# Tuning a minibinder against an Anoxybacillus thermarum protein

The target is a putative restriction endonuclease domain-containing protein from Anoxybacillus thermarum.

Target sequence: MAPPPTPKHQQVVMLLSAEFVAHLRGKTCRVFVSPIDVCFSNDEWVQLDIVIVCDSNKISDDRIIGPPDIIVEVLSPSTAKKDRLIKYRRYEQAGVHEYWIVDPVHEYVEVHVLTDGVYQLLWYVF

Starting binder: RRRRRRRIVFRPNVSSPFFKDPAFLARIIYVVLLFFFGDDDDDDDTEEDPLLLALEFLRRFKNR

The predicted pose of the binder on its target:
Amino acid sequence: MAPPPTPKHQQVVMLLSAEFVAHLRGKTCRVFVSPIDVCFSNDEWVQLDIVIVCDSNKISDDRIIGPPDIIVEVLSPSTAKKDRLIKYRRYEQAGVHEYWIVDPVHEYVEVHVLTDGVYQLLWYVF
Amino acid sequence: RRRRRRRIVFRPNVSSPFFKDPAFLARIIYVVLLFFFGDDDDDDDTEEDPLLLALEFLRRFKNR
Repeated sequence: MAPPPTPKHQQVVMLLSAEFVAHLRGKTCRVFVSPIDVCFSNDEWVQLDIVIVCDSNKISDDRIIGPPDIIVEVLSPSTAKKDRLIKYRRYEQAGVHEYWIVDPVHEYVEVHVLTDGVYQLLWYVF
Repeated sequence: RRRRRRRIVFRPNVSSPFFKDPAFLARIIYVVLLFFFGDDDDDDDTEEDPLLLALEFLRRFKNR
């Protein structure tokens, strides 16, 4: 199990999640926060900071089955650059439609949108 | 931190099928920027104000 999140990390997750929940109220997409298991394949289960799932068939009694529609990850100081690239390519390959990277330490946000199987940067702040 | 100048860049021909409302996107940017800056007490620093940066994003996004 990864180290527990710091209060600062938790606050970012909570503030972003509140905005997503408010925006999606009354729509079919559901917002989930860690801890929750997300199963990309039979042998690949991960826990993510924030996931948004718009296909209710992916929501089982105890986990998310298949790639979420949106992943939002709030980086910790221990995140290695190679881990970020590995995750980026994995989510791209899995068909995750949007991948948001929020780094409170280096103070940037990147939003990537899947277009024809390839992530394209929609917008970023730095 | 030596440099606090923030820049917002977006690609005008890429869109999100889930989040098309520019007001929502500006609010997300505002929340994030407040978090990056917002533990500095009660005094606003007018340079790199999170609200002004979010309004700049909104203006640019609406003009695309």

All structures and binding effects here are computed, not measured.

## 1. R11I, V14A, D39I

With R11I, V14A and D39I, the complex is predicted to form about as readily, so the starting design remains the reference. Binder Ile11 keeps the backbone hydrogen bond to target Leu122 and adds packing against Leu121 and Leu122. In the same loop, the shorter Ala14 loses target Gln120, so gain and loss may cancel. Binder position 39 makes no lasting contact either way.

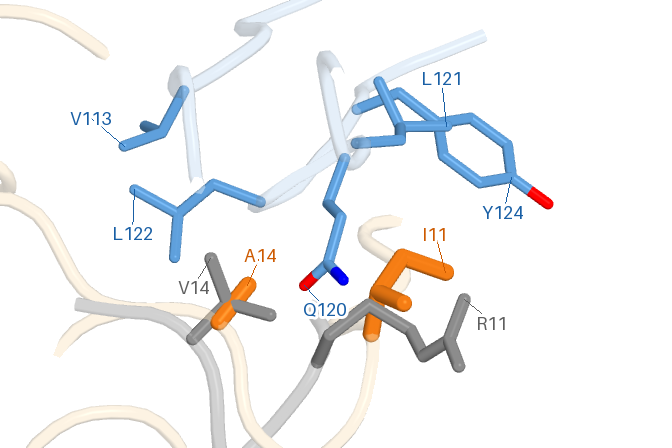
R11I and V14A near target Gln120, Leu121 and Leu122, with old side chains gray, new ones orange and target residues blue. These views use one predicted model apiece and draw its polar contacts as dashes; the text follows the consensus of the predictions, so the two can differ.

## 2. I29R

The predicted affinity with I29R trails that of the reference, and the replacement is dropped. Ile29, in the binder's first helix, rests against target Trp123. The mutant cannot be placed reliably, but a long, charged side chain probably suits this hydrophobic spot poorly.

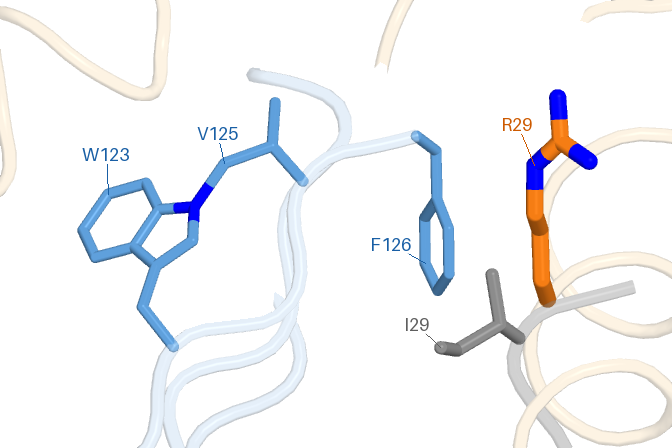
I29R beside target Trp123, Val125 and Phe126.

## 3. R7N, V32L

R7N and V32L are expected to make the design bind much as before, and the reference stands. Binder strand residue 7 keeps its packing and backbone hydrogen bond with target Phe126. In the first helix, the longer Leu32 reaches target Leu16 as well as Val109, without evident benefit in this pairing.

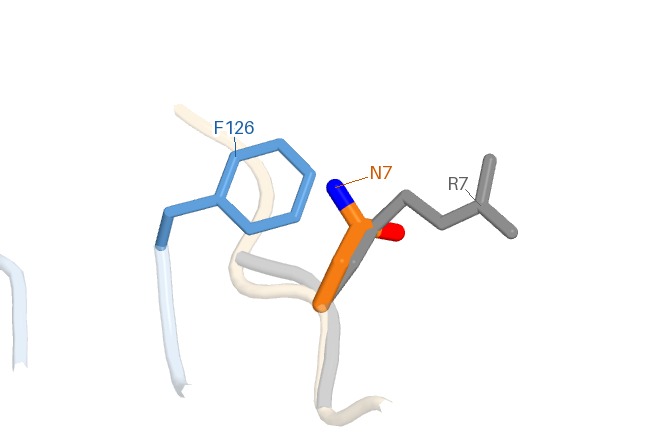
R7N beside target Phe126.

## 4. S15M, D21Q, R27Y

With S15M, D21Q and R27Y, the modelled complex forms less readily, so none is kept. Binder loop residues Ser15 and Asp21 only graze the target, whereas Arg27 in the first helix forms a salt bridge with target Glu19. Tyrosine cannot supply that charge. This is a plausible cause, though three replacements and an uncertain structure leave it unproven.

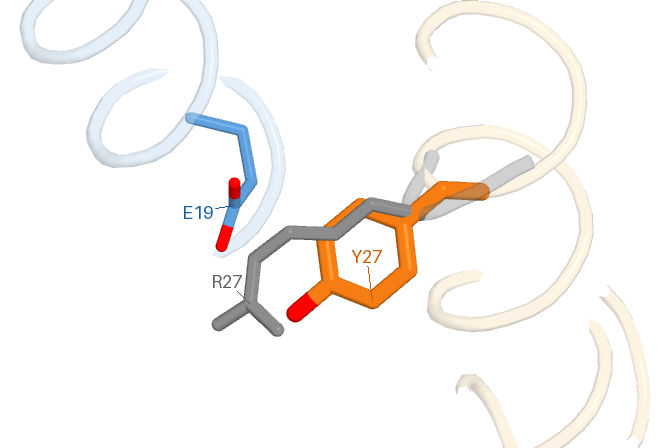
R27Y beside target Glu19.

## 5. P17M, I29V, F61Y

The computed affinity conferred by P17M, I29V and F61Y exceeds that of the reference, and this mutant takes its place. Binder Val29 stays hydrophobic and contacts target Val125 as well as Trp123. Tyr61, in the second helix, now brushes target Leu122 and Trp123, while loop residue Met17 remains peripheral. Elsewhere, binder Leu25 gains packing against target Trp100. The credit belongs to the set.

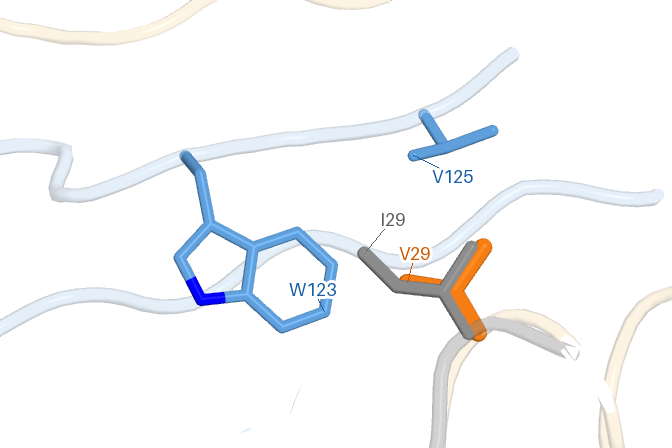
I29V beside target Trp123 and Val125.

## 6. F24Y, F35Y

F24Y and F35Y are predicted to make the design bind far worse and are discarded. Both sit in the binder's first helix, Phe24 against target Glu19, Phe20 and His23, and Phe35 against target Lys8, Gln11, Val12 and Leu15. No dependable structure emerges. An added hydroxyl may crowd either site or be buried without a partner.

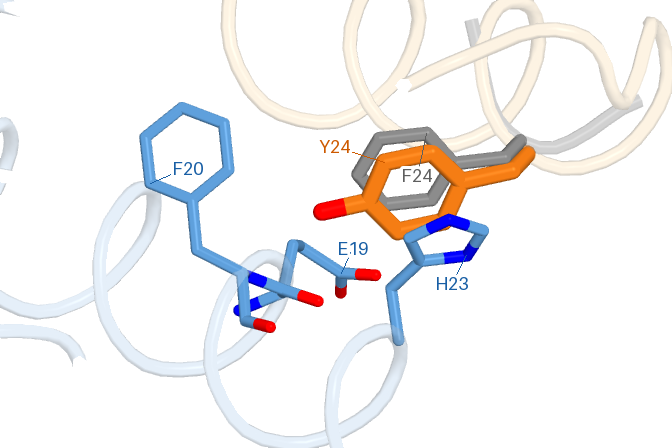
F24Y beside target Glu19, Phe20 and His23.

## 7. R6Q, I8M

After R6Q and I8M, the complex is expected to form far less readily, leaving the reference unchanged. Binder loop residue Arg6 has a salt bridge with target Glu107, and strand residue Ile8 lies against target Val125. Glutamine removes the charge, and methionine removes the beta-branching that favors strands. Either could matter, but the mutant's placement is too uncertain to tell.

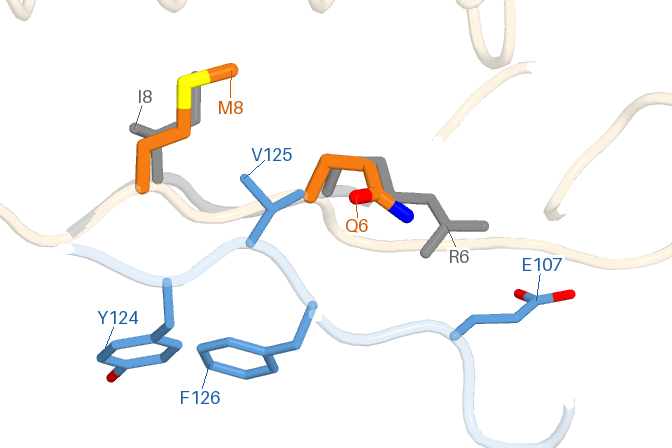
R6Q and I8M near target Glu107, Tyr124, Val125 and Phe126.

## 8. R7N

The predicted affinity with R7N alone roughly equals that of the reference, so Arg7 stays. Binder Asn7 preserves both the packing and the main-chain hydrogen bond with target Phe126. This suggests that the strand pairing here does not need arginine's charge.

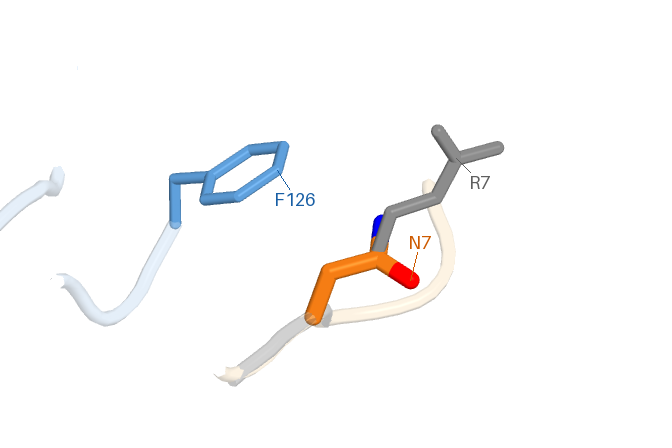
R7N next to target Phe126.

## 9. F10W, R64Q

F10W and R64Q make the modelled binding worse, and neither is retained. On the binder strand, the bulkier Trp10 touches target Leu122 as well as Trp123, while terminal Gln64 loses a faint contact with target Leu122. Contacts shift elsewhere too: binder Phe19 gains target Leu24, but binder Leu25 loses target Trp100. The larger ring may disturb how the binder sits.

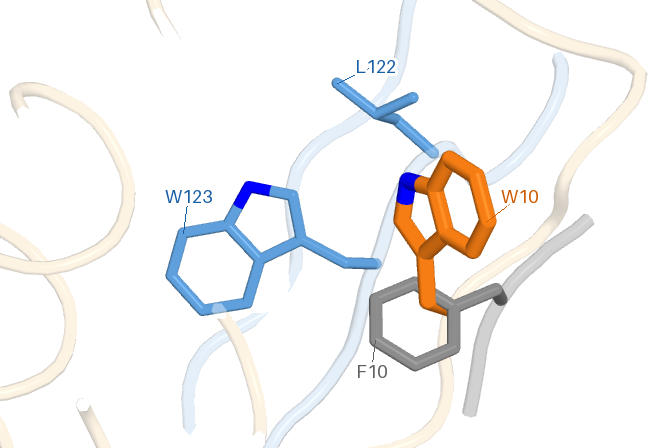
F10W beside target Leu122 and Trp123.

## 10. S15H, V32L

With S15H and V32L, the complex is predicted to form more readily, making this the new reference. Binder Leu32 again adds target Leu16 to Val109, plausibly filling hydrophobic space. Binder His15, like serine, only skims target Val113 and Leu122. Since V32L brings no clear gain in mutant 3, the histidine or the changed background may contribute; the contacts do not settle it.

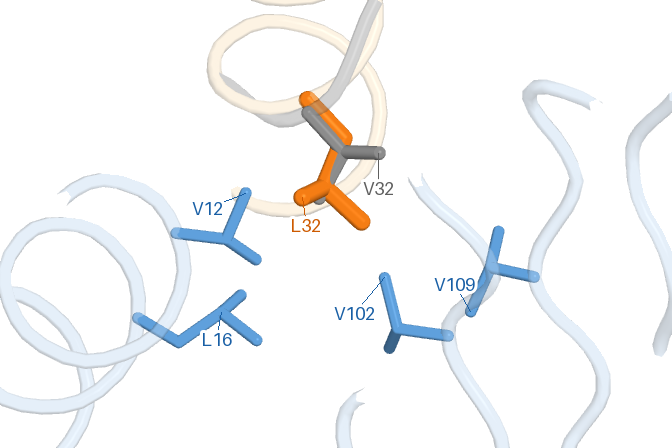
V32L among target Val12, Leu16, Val102 and Val109.

## 11. F18Y, F24L, F35M

The expected affinity with F18Y, F24L and F35M falls below that of the reference, which stays. Binder loop residue Tyr18 keeps its packing and adds a hydrogen bond to target Asp69. However, binder Leu24 loses target Glu19 and Phe20, and binder Met35 loses target Lys8. Removing two broad rings from the helix may cost more than the new polar contact returns.

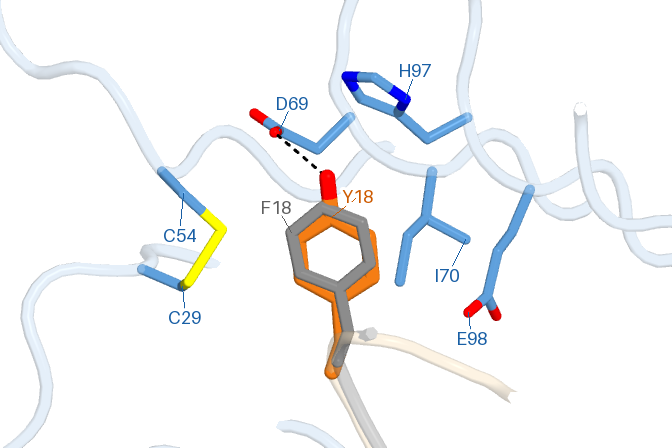
F18Y among target Cys54, Asp69, Ile70, His97 and Glu98.

## 12. S16I, F24L

S16I and F24L are computed to make the design bind far worse, and both are dropped. Binder loop residue Ser16 hydrogen-bonds to target Glu98, which an isoleucine side chain cannot do. The mutant has no trustworthy bound arrangement, but losing that hydroxyl probably compounds the reduced packing seen with Leu24 in mutant 11.

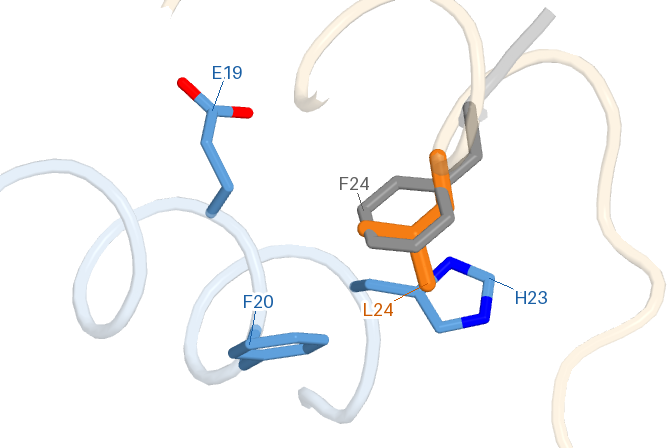
F24L beside target Glu19, Phe20 and His23.

## 13. F18L, L32M

With F18L and L32M, the modelled complex forms less readily, so the reference holds. Binder Leu18 keeps target Cys54 and Ile70 and picks up Cys29, but gives up Asp69, His97 and Glu98. Binder Met32 extends to target Val12 and Val102. The lost ring is a likely cost, though binder Asp39 also approaches target Glu107, where the like charges may repel.

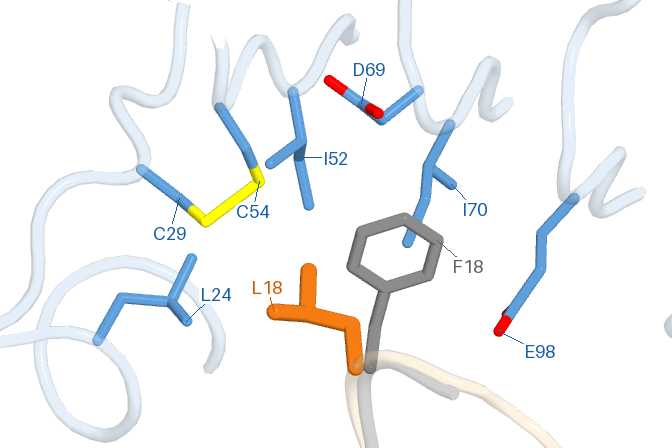
F18L among target Cys29, Cys54, Asp69, Ile70 and Glu98.

## 14. F10V

The predicted affinity conferred by F10V exceeds that of the reference, and the replacement is carried forward. Binder Val10 sits against target Trp123 just as phenylalanine does, so the contacts do not explain the gain. Valine's compact shape and preference for strands may help, which would also fit the poorer result for the mutant carrying Trp10.

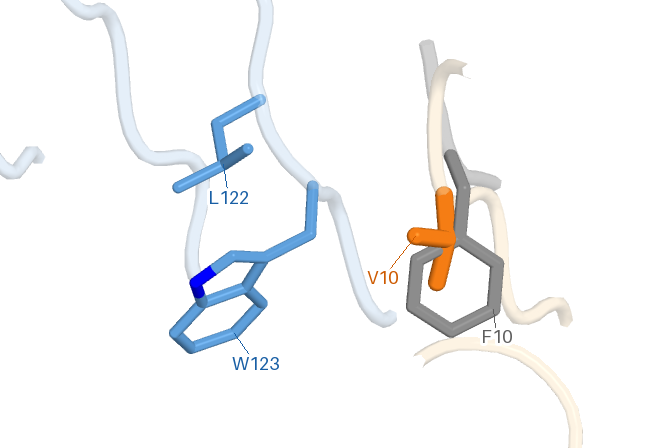
F10V beside target Leu122 and Trp123.

## 15. R11F, R64L

R11F and R64L are expected to make the design bind worse and are not adopted. Binder Phe11 keeps the backbone bond to target Leu122 and spreads across Leu121, Leu122 and Tyr124. Meanwhile, binder Leu64 has no persistent contact, and binder Phe57 loses target Val125. Both mutants that replace Arg64 fare worse, but neither isolates it.

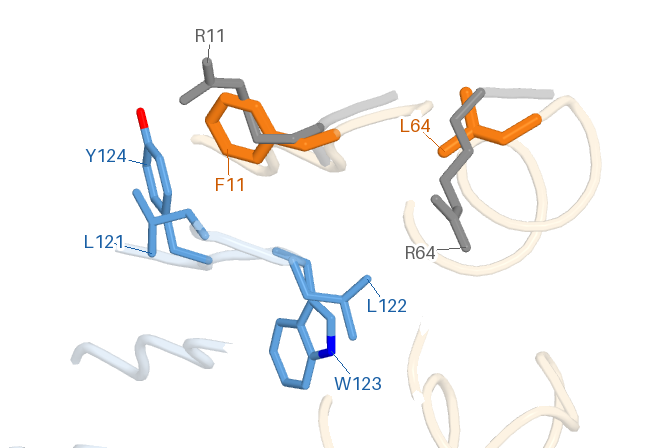
R11F and R64L near target Leu121, Leu122, Trp123 and Tyr124.

## 16. I8L, F18L

After I8L and F18L, the complex is predicted to form far less readily, and both are set aside. Binder Leu18 again loses target Asp69, His97 and Glu98, although binder Met17 now contacts them. Binder Leu8 packs against target Val125, so contacts alone hardly explain so large a drop. As in mutant 7, losing beta-branching at position 8 may weaken the strand.

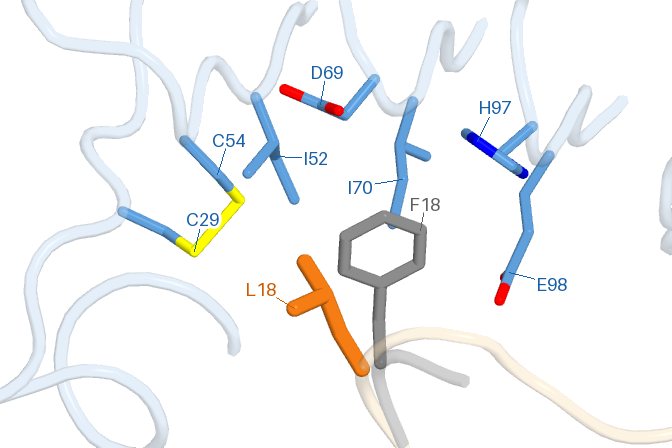
F18L among target Cys29, Cys54, Asp69, Ile70, His97 and Glu98.

## 17. R6F, V9I

The computed affinity with R6F and V9I surpasses that of the reference, and both are kept. Binder Phe6 trades the salt bridge with target Glu107 for packing against it, and still touches target Phe126. Binder Ile9 keeps its backbone bond and packing with target Tyr124 and also reaches Phe126. Together they may cover this aromatic edge better, and the charge at position 6 appears dispensable.

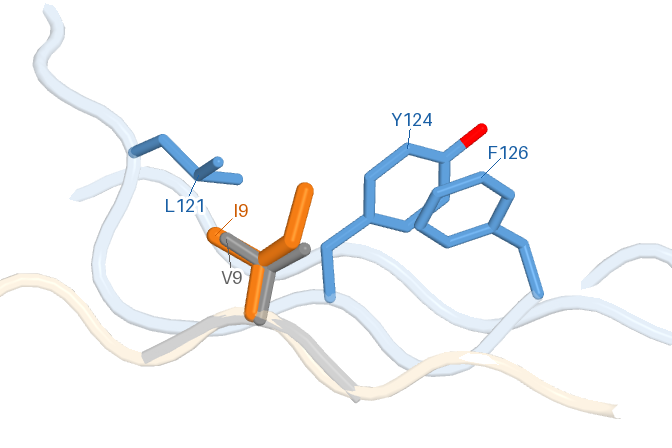
V9I beside target Leu121, Tyr124 and Phe126.

## What this target wants

The best design is mutant 17, which carries R6F, V9I, F10V, S15H, P17M, I29V, V32L and F61Y and is predicted to bind far better than the start. Of these, only F10V is tested alone.

Final binder: RRRRRFRIIVRPNVHSMFFKDPAFLARIVYVLLLFFFGDDDDDDDTEEDPLLLALEFLRRYKNR

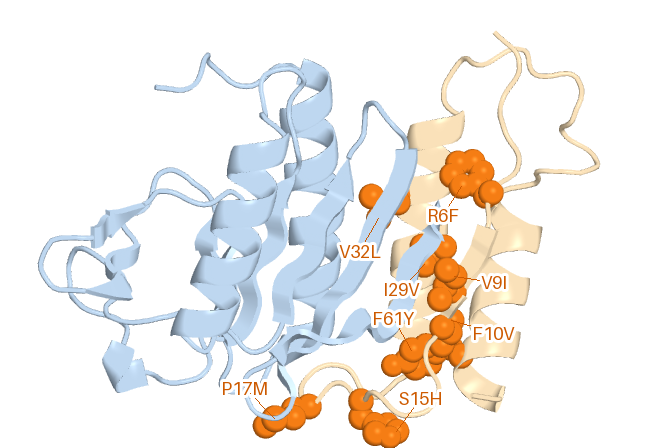
The final complex, with the target pale blue, the binder pale orange and side chains that differ from the start as orange spheres.

The predictions favor a binder whose residues 7, 9 and 11 pair through their backbones with target Phe126, Tyr124 and Leu122. The preferred version has beta-branched side chains at positions 8 to 10 and phenylalanine at 6. In the following loop, it keeps Ser16 to hydrogen-bond with target Glu98, and the rings of Phe18 and Phe19 around target Ile70.

Along the binder's first helix, the predictions favor phenylalanine at 24 and 35, arginine at 27 opposite target Glu19, and aliphatic residues at 28, 29 and 32 against the target surface formed by Leu16, Trp100, Val109 and Trp123.

They disfavor arginine at binder position 29, as well as combinations that replace Ile8, Ser16, Phe18, Phe24, Arg27 or Phe35, or enlarge residue 10. Avoid judging a replacement by new contacts alone, since several mutants gain them and still lose predicted affinity.